Antibody Fv design against a Streptomyces DUF5753 protein

The target is a DUF5753 domain-containing protein from Streptomyces, and the sequence used here may cover only one domain of it. The site is mostly helical, with some loop and strand at its edges, and mixes nonpolar patches with acidic and basic side chains.

Target sequence: MERKAARILDYSTNLVMGILQTEAYARAIFQGYFSRGEEEVIEGKVTARVRRRDVFDRDAPPYLWSILHEACLRTIVGSVEVMAGQLEYLLTAAASPHIKLQVMPFSAGAPAASTRPFTVLRFTGAPTVLYTETRVGGRMHDSARTVDAALDDYDLLRAHALSPDRSVTLLKTLLKEYRA

Starting Fv, heavy and light variable domains: VH: QVQLVQSGGEVKKPGASVKVSCKASGYDINQFAISWVRQAPGQGLEWMGWIRFKYGTPNYEQKFQGRVTMTTDTSTGTAYMELRSLTSDDTAVYYCARDIQLAAKRGTTYWMDVWGQGTTVTVSS VL: DIQLTQSPDSLAVSLGERATINCKSSQSLSGNTKRLHALAWYQQKPGQPPKLLIYWGSIQASGVPDRFSGSGSGTDFTLTISSLQAEDVAVYYCQQSLQGPATFGGGTKVDIK

Co-folded model of the target and the binder:
């Protein structure tokens, strides 16, 4: 899915977007879901999550626009050390020519806070799709009406999020707090 | 504790090769690359290349292409740098350093946050 | 390759006074954001390996005292030691990571006056 996309638009609220997760962050998430003694399942999930970043190693990597709600940056996954490593990676990602990273601040209010997370995938020569994740699995939506509504929602989210530069400033501040 | 421990100093004749080891411990070695940097006596720092443990594919500075080989042994957590066809201009302290991992095939490593103690290589003619 | 020029080559500063080290790049080190610059600063004390002080132009590495700060943008960057201590006697190097190969400045030696 992501391997063929030309452009990816993502809004994430409670967890850092999977393609932007460090191994330690992903492991901490899966350790929270699985019982003791399921270590092979956990390592399989971590490996799969980390391999999603391989899309940026291809000859024509996708352009990514990622909006991360401030809530996911302040929710301690694993430990403060895991969070510091995760924020370090987000700063590296923000410096990439293929990635635009914005933070949705708590101050943006109810319209931004009430919007559920979603991903829009654009392809060269194929229809645009909307992806949503639920507890029971992911859903793909390809009707033009549904996709156009999601694109309109994304434009609104982009307008309420911090600018890329202000988002980097917040990430630097949070990183310093986690290292204190 | 994050540590990089290098092999001991060596004296070589021109035309010989040297292989310096760098043992990484105290962190998840698959998350980070190892850079190799050298410093000639009284001179500044010169970046030579980097390698990731996980992928084993090195990236060399053009000046060293054809003379340098960087490898890893994930089972021991050890990185290696071999420099061949030595001349007196290769006399230097050779450092390994941990770099922040970027996209493995496309980027240079950016920040060397933990350094080994250095290995002095002397090439006497 | 991106060239980095440091100035001055050496600097003598009284204890407790401000030390300022400059690094000039042959081209802009700003990436896609004007707040992240692909520049780092290292400290190297005699007989020791380099130590990372500052990265992304202005972010302090872990364990680095607050008296060390990085600033600047584009092609012009500054490392500032706000109140020089005896243990700060060292050579300081800037380093760019915008493009391969990673390159270093020539160094600035800081001594106590």
């Amino acid at each position: 899915m992501e391997r063929k996309a030309a452009r990816i638009l993502d809004y994430s609220t409670n967890l850092v977007m999977g393609i932007l997760q460090t191994e330690a962050y992903a492991r901490a998430i899966f350790q929270g879901y699985f019982s003791r003694g399921e270590e092979e399942v956990i390592e399989g999930k971590v490996t799969a999550r980390v391999r999603r970043r391989d899309v940026f190693d291809r000859d024509a990597p996708p352009y990514l626009w990622s909006i991360l709600h401030e809530a996911c940056l302040r929710t301690i996954v694993g430990s403060v050390e895991v969070m510091a490593g995760q924020l370090e990676y987000l700063l590296t990602a923000a410096a990439s020519p293929h990635i635009k990273l914005q933070v949705m601040p708590f101050s943006a209010g109810a319209p931004a806070a009430s919007t559920r997370p979603f991903t829009v995938l654009r392809f060269t020569g194929a229809p645009t799709v909307l992806y949503t994740e639920t507890r029971v699995g992911g859903r793909m939506h390809d009707s033009a009406r549904t996709v156009d509504a999601a694109l309109d929602d994304y434009d609104l989210l982009r307008a309420h999020a911090l600018s890329p530069d202000r988002s980097v400033t917040l990430l630097k501040t949070l990183l310093k707090e986690y290292r204190a | 504790q994050v540590q990089l421990v290098q092999s001991g100093g060596e004296v070589k004749k021109p035309g010989a090769s040297v292989k310096v080891s760098c043992k990484a411990s105290g962190y998840d070695i698959n998350q980070f690359a190892i850079s190799w940097v050298r410093q000639a006596p009284g001179q500044g720092l010169e970046w030579m290349g980097w390698i990731r443990f996980k992928y084993g594919t090195p990236n060399y500075e053009q000046k060293f292409q054809g003379r340098v080989t960087m490898t890893t042994d994930t089972s021991t957590g050890t990185a290696y740098m071999e420099l061949r066809s030595l001349t007196s201009d290769d006399t230097a302290v050779y450092y390994c350093a941990r770099d922040i991992q970027l996209a493995a095939k496309r980027g240079t490593t950016y920040w060397m946050d933990v350094w080994g103690q250095g290995t002095t290589v002397t090439v006497s003619s | 390759d991106i060239q980095l020029t440091q100035s001055p080559d050496s600097l003598a500063v009284s204890l407790g006074e401000r030390a300022t080290i400059n690094c000039k790049s042959s081209q802009s080190l700003s990436g896609n954001t004007k707040r992240l610059h692909a520049l780092a600063w290292y400290q190297q004390k005699p007989g020791q390996p380099p130590k990372l002080l500052i990265y992304w132009g202005s972010i302090q590495a872990s364990g680095v005292p607050d008296r060390f700060s990085g600033s600047g943008s584009g092609t012009d960057f500054t490392l500032t030691i706000s109140s020089l201590q005896a243990e700060d006697v060292a050579v300081y190097y800037c380093q760019q990571s915008l493009q391969g190969p990673a390159t270093f400045g020539g160094g600035t030696k800081v001594d106590i006056k």

Residues are numbered sequentially along each chain, not by an antibody scheme, and those of the Fv are marked heavy or light. Every structure and every effect on binding described here is a computed prediction, not a measurement.

In the starting model, light CDR-L1 lies across target L91, A94, A95, D165 and V168. CDR-L2 meets target A95 and K172, and the framework residue light Y55 hydrogen bonds to target E88 and R179. On the heavy side, CDR-H1 sits by target E23, while CDR-H3 reaches target E88, T92 and D59.

Variant 1. Light R35S, in CDR-L1, is predicted to bind more tightly than the starting design. The arginine rests against target D165 and V168, and its backbone hydrogen bonds to target K172. Serine gives up the D165 contact but keeps the other interactions. The long side chain therefore seems dispensable, and removing a positive charge near the target lysine may help. The mutation is carried forward.

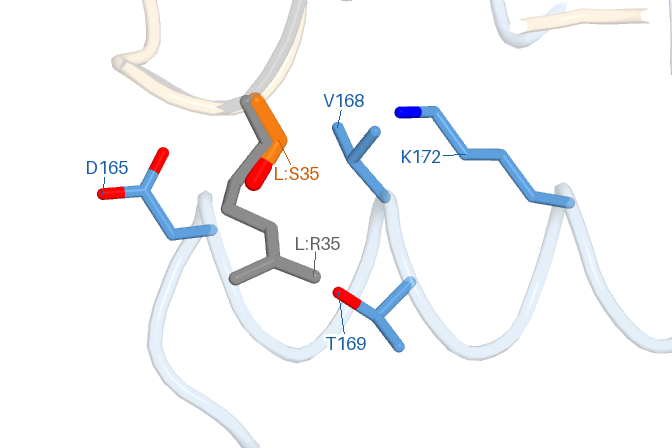
Light R35S beside target D165, V168, T169 and K172, with the old side chain in gray, the new one in orange and target residues in blue. Each close-up shows one of several predicted models, with close polar atoms joined by dashes; a bond that most other predictions lack is treated as absent in the text.

Variant 2. With heavy A103Q and light Y55R together, predicted affinity is far lower than for the best design so far. Heavy A103, in CDR-H3, only grazes target D57, whereas light Y55 lies against target E88 and hydrogen bonds to both E88 and R179. The variant cannot be placed reliably on the target, so there are no new contacts to interpret. Replacing the tyrosine with a positive charge next to target R179 is a plausible cause, but the glutamine may also contribute. Neither mutation is kept.

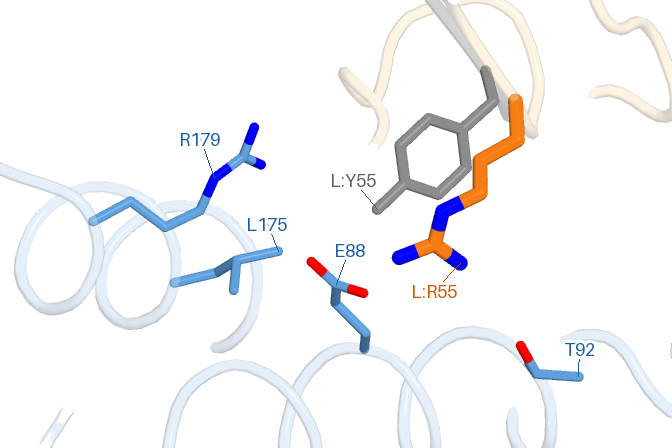
Light Y55R with target E88, T92, L175 and R179.

Variant 3. Heavy R106G, in CDR-H3, leaves predicted affinity about the same. Although this arginine forms a salt bridge with target D59 in the starting model, in the best design so far it only brushes target F56, D57, D59 and P61. Glycine makes no lasting contact. Losing the whole side chain at so little cost suggests that it does not anchor the loop. With nothing gained, the arginine stays.

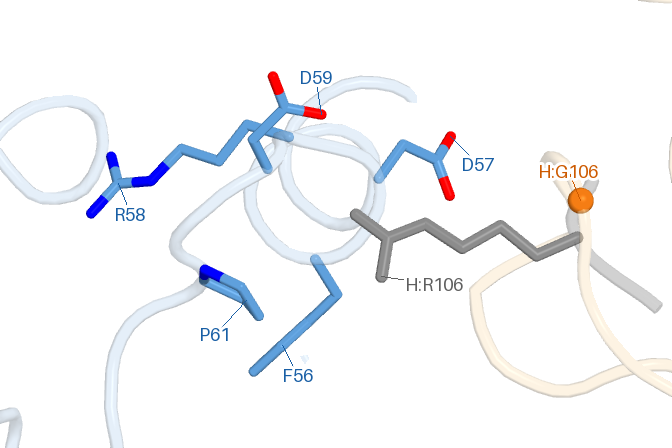
Heavy R106G near target F56, D57, R58, D59 and P61.

Variant 4. Light S58D, in CDR-L2, increases predicted affinity. The serine hydrogen bonds to target K172, and aspartate turns that interaction into a salt bridge. A short acidic side chain probably suits this spot because it adds charge attraction to a partner already within reach. Light S35 also gains a hydrogen bond to the backbone of target D165. The aspartate joins the best design so far.

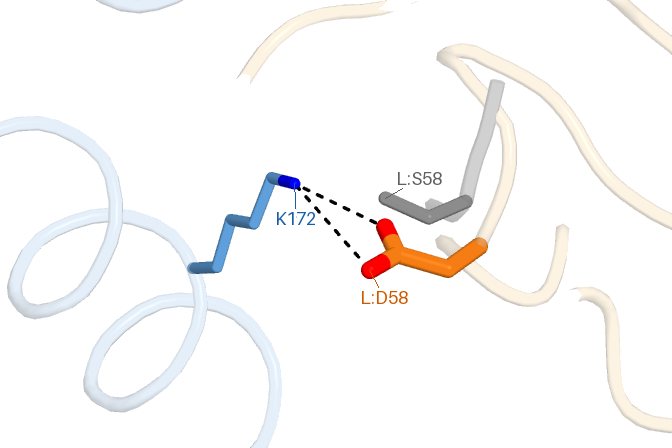
Light S58D and target K172.

Variant 5. Heavy D28N/A103I is predicted to bind more tightly. In CDR-H1, heavy D28 holds a negative charge close to target E23, and the similarly sized but neutral asparagine forms a hydrogen bond there instead. In CDR-H3, heavy A103 hardly reaches target D57, but isoleucine settles against target F56, Y89, A93 and I99, with a backbone hydrogen bond to target S96. Relieving repulsion and covering a hydrophobic patch are both reasonable sources of the gain, and this variant cannot separate them. Both are carried forward.

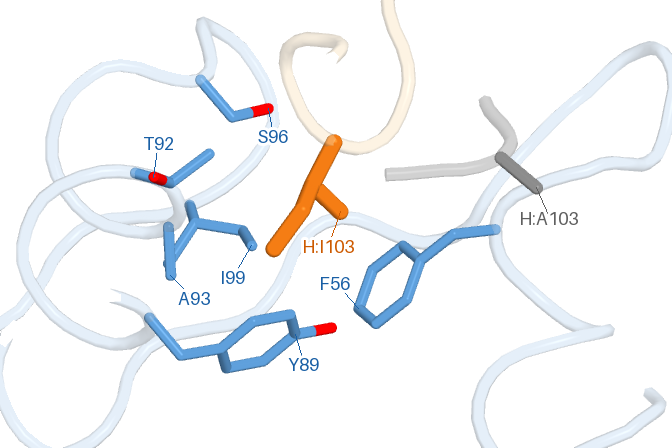
Heavy A103I, with the old binder laid onto the new pose, among target F56, Y89, T92, A93, S96 and I99.

Variant 6. Predicted affinity is higher with heavy Q31L, in CDR-H1. By this stage the glutamine makes only glancing contact with target E23, V50 and R53. Leucine fits against E23 and V50, which suggests that a nonpolar side chain makes better use of the valine and the carbon stem of the glutamate. Heavy Q101 also gains a hydrogen bond to target R53 and contact with target Y89, while light S35 loses touch with target V168. The leucine is retained.

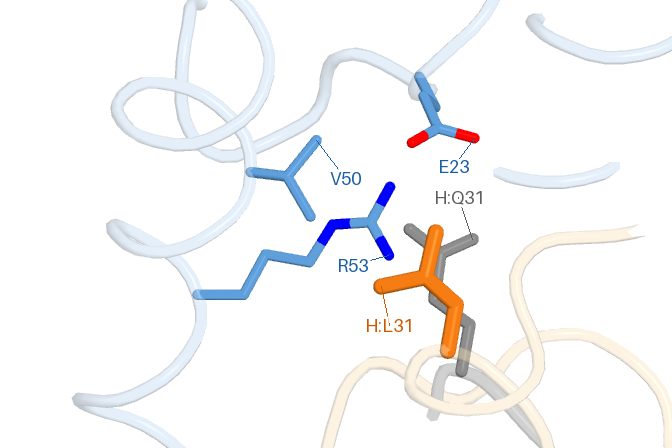
Heavy Q31L with target E23, V50 and R53.

Variant 7. Heavy N28I is predicted to bind more weakly. Asparagine both touches target E23 and hydrogen bonds to it, while isoleucine can only touch it. Heavy L31 loses its E23 contact, and heavy Q101 loses its hold on target R53 and Y89. New contacts from heavy L102 to target T92 and heavy I103 to target F56 apparently do not compensate. Taken with the earlier aspartate, this suggests that the position prefers a neutral hydrogen bond donor, and N28 stays.

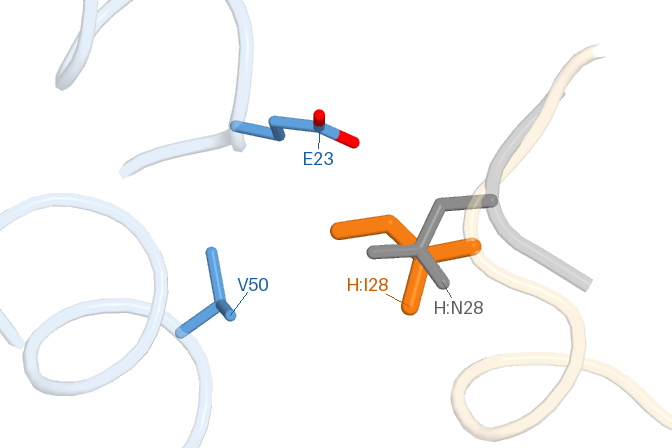
Heavy N28I beside target E23 and V50.

Variant 8. Light L36F, in CDR-L1, sharply decreases predicted affinity. The leucine sits against target A94, A95 and V168, and phenylalanine keeps these contacts and also reaches target L91. Light T33 gains a hydrogen bond to target D165, and light S35 regains target V168. Across the interface, however, heavy I103 loses target Y89 and A93, and heavy Q101 loses its bond to target R53. The rigid ring may be too bulky for this patch, shifting the Fv at the heavy chain's expense. The leucine remains.

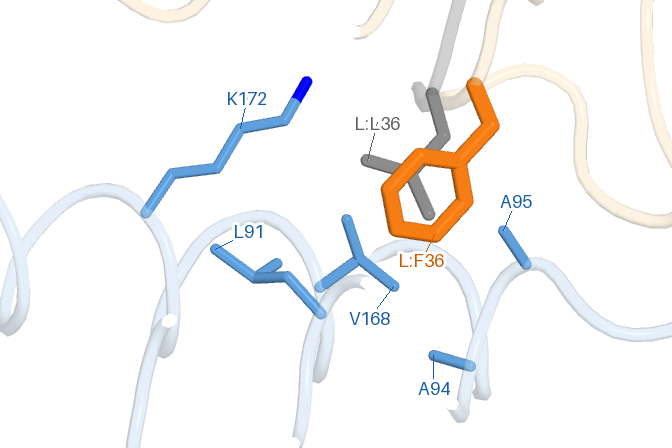
Light L36F among target L91, A94, A95, V168 and K172.

Variant 9. Light S35Q is predicted to be tolerated, with no clear change in binding. Glutamine trades the serine's hydrogen bond to the backbone of target D165 for side-chain contact with target D165 and V168. The bond from its own backbone to target K172 persists, as it does with arginine and serine. Since a long neutral residue does about as well as a short one, the arginine's drawback may be its charge more than its length. Serine is kept.

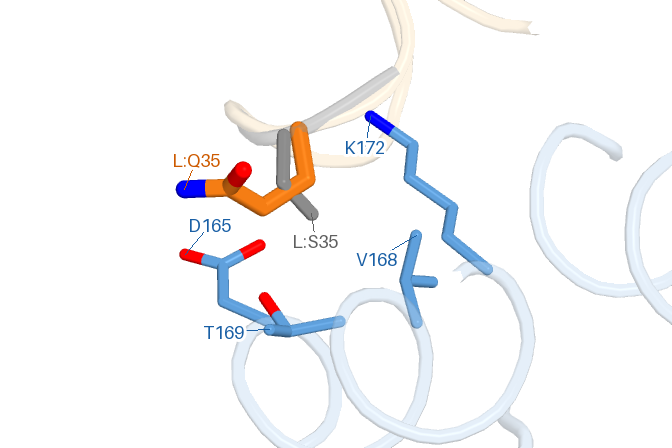
Light S35Q with target D165, V168, T169 and K172.

Variant 10. Heavy L31Y/K105Y combined with light T33R has lower predicted affinity. Heavy Y31 keeps the leucine's contact with target V50 but not with E23. In CDR-H3, heavy K105 lies against target D57 and forms a salt bridge with target D59, while its tyrosine replacement turns to target P97 and H98. In CDR-L1, light T33 rests on target D165 and V168, but arginine merely skims target A94 and A95. Elsewhere, heavy Y55 switches its hydrogen bond from target D57 to D54, heavy Q101 loses target R53 and Y89, and heavy L102 and I103 pick up target Y89 and F56, respectively. Each mutation gives up an existing interaction, so none can be singled out, and all are dropped.

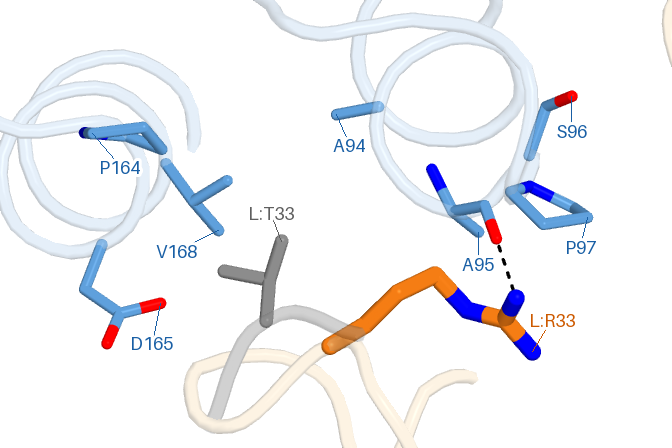
Light T33R near target A94, A95, S96, P97, P164, D165 and V168.

Variant 11. Heavy A104G with light N32P/I59V is predicted to be advantageous. Heavy position 104, in CDR-H3, stays marginal, with alanine grazing target F56 and S96 and glycine grazing F56 and D57. In CDR-L1, light P32 keeps the asparagine's contact with target P97 but loses its hydrogen bond to the backbone of target A95. In CDR-L2, light V59 leans on target K172 as the isoleucine does. The direct contacts do not explain the gain. Proline and glycine may adjust the loop shapes, since heavy I103 gains target F56 and light S35 gains contact and a hydrogen bond with target D165. The mutations are carried forward as a set.

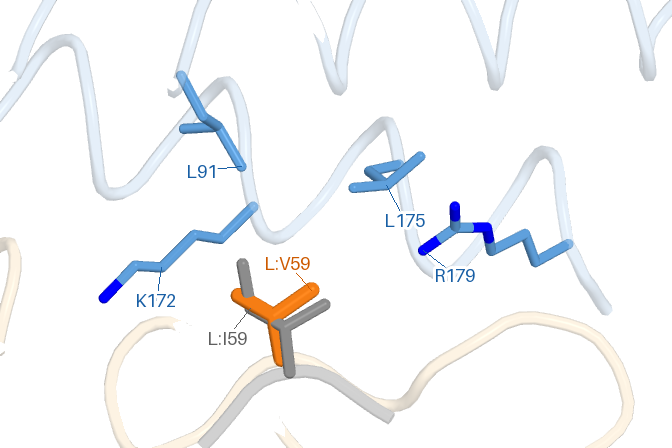
Light I59V with target L91, K172, L175 and R179.

Variant 12. Heavy G107F, in CDR-H3, makes little difference to predicted affinity. Glycine has no stable contact with the target, while phenylalanine lies across target A95, S96 and P97. The added contact might be offset by the loss of glycine's backbone freedom, but the contacts alone do not say why it brings no benefit. The glycine stays.

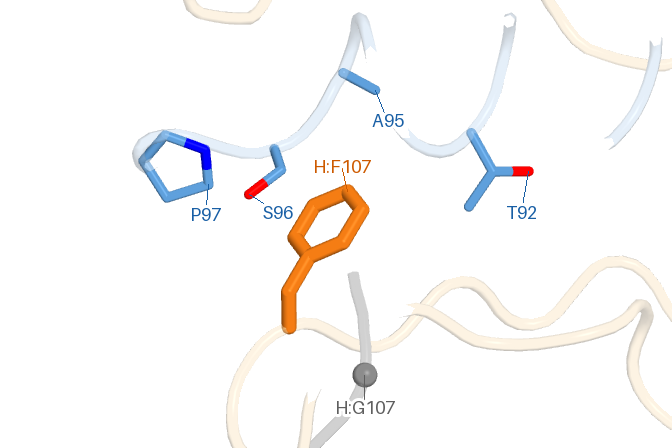
Heavy G107F beside target T92, A95, S96 and P97.

Variant 13. Light V59I/A61L, both in CDR-L2, is predicted to be damaging. The restored isoleucine touches target K172 just as valine does, and leucine, like alanine, is only at the fringe of target R179. The differences appear in CDR-L1, where light P32 loses target P97, S35 no longer rests against target D165, and L36 loses target L91, although T33 gains target V168. Extra bulk in CDR-L2 may tilt the light chain, but either mutation could be responsible. Neither is adopted.

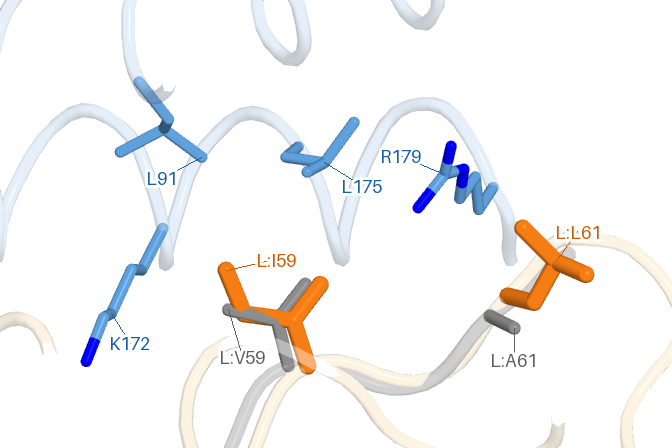
Light V59I/A61L with target L91, K172, L175 and R179.

Variant 14. Predicted affinity is essentially unchanged by heavy R106K/T108P/T109L. None of these CDR-H3 positions holds a steady contact with the target before or after mutation. As with R106G, the result suggests that this stretch contributes little directly. The best design so far stands.

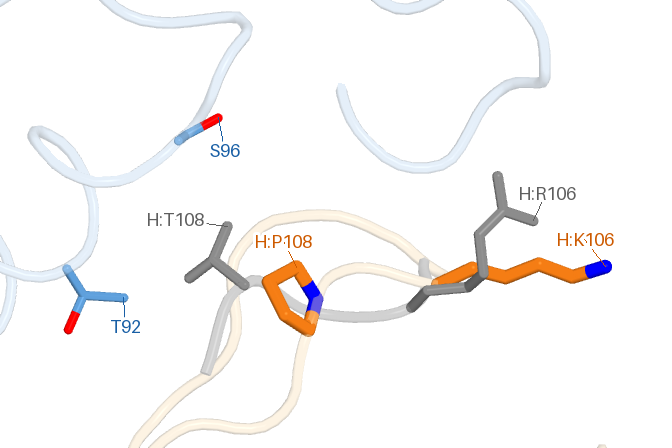
Heavy T108P and R106K near target T92 and S96.

The overall best design is variant 11, which carries heavy D28N/Q31L/A103I/A104G and light N32P/R35S/S58D/I59V. It is predicted to bind far more tightly than the starting Fv, and its interface is modelled with confidence.

Final sequence: VH: QVQLVQSGGEVKKPGASVKVSCKASGYNINLFAISWVRQAPGQGLEWMGWIRFKYGTPNYEQKFQGRVTMTTDTSTGTAYMELRSLTSDDTAVYYCARDIQLIGKRGTTYWMDVWGQGTTVTVSS VL: DIQLTQSPDSLAVSLGERATINCKSSQSLSGPTKSLHALAWYQQKPGQPPKLLIYWGDVQASGVPDRFSGSGSGTDFTLTISSLQAEDVAVYYCQQSLQGPATFGGGTKVDIK

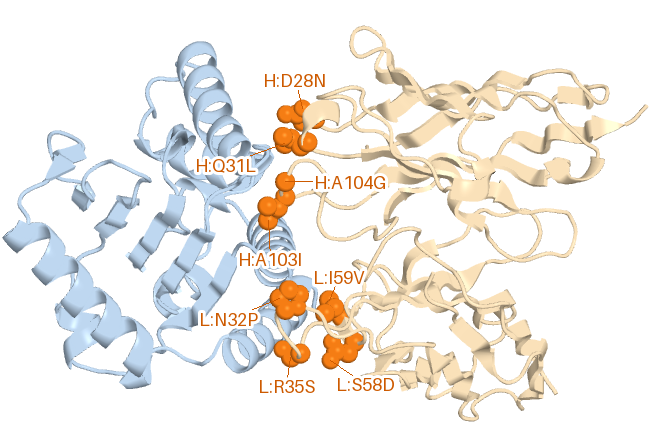
The whole final complex, with the target in pale blue, the Fv in pale orange and the side chains that differ from the start as orange spheres.

For this target, the predictions favor aliphatic side chains on the nonpolar patches, with matched polar partners around them. Heavy I103 covers target F56, Y89, T92, A93 and I99, heavy L31 meets target E23 and V50, and light L36 fits against target L91, A94, A95 and V168, with light W56 alongside. Target K172 favors an acid at light 58, and target E23 a neutral donor at heavy 28. Light 35 does well with serine or glutamine, its backbone bonding to K172. Light Y55, which bridges target E88 and R179, looks worth preserving, though it is never changed alone. The final model also pairs heavy R52 with target D57 and heavy K54 with target D54, both untested, and heavy Q101 with target R53, a bond lost in several variants predicted to bind more weakly.

The predictions argue against phenylalanine at light 36, isoleucine at heavy 28 and arginine at light 35. With less certainty, they also disfavor an acid beside target E23 and added bulk at light 59 and 61 together. The changes tried at heavy 106 to 109 bring no predicted gain. A mutation that adds local contacts is not necessarily favored, so it is worth checking that the other loops keep theirs.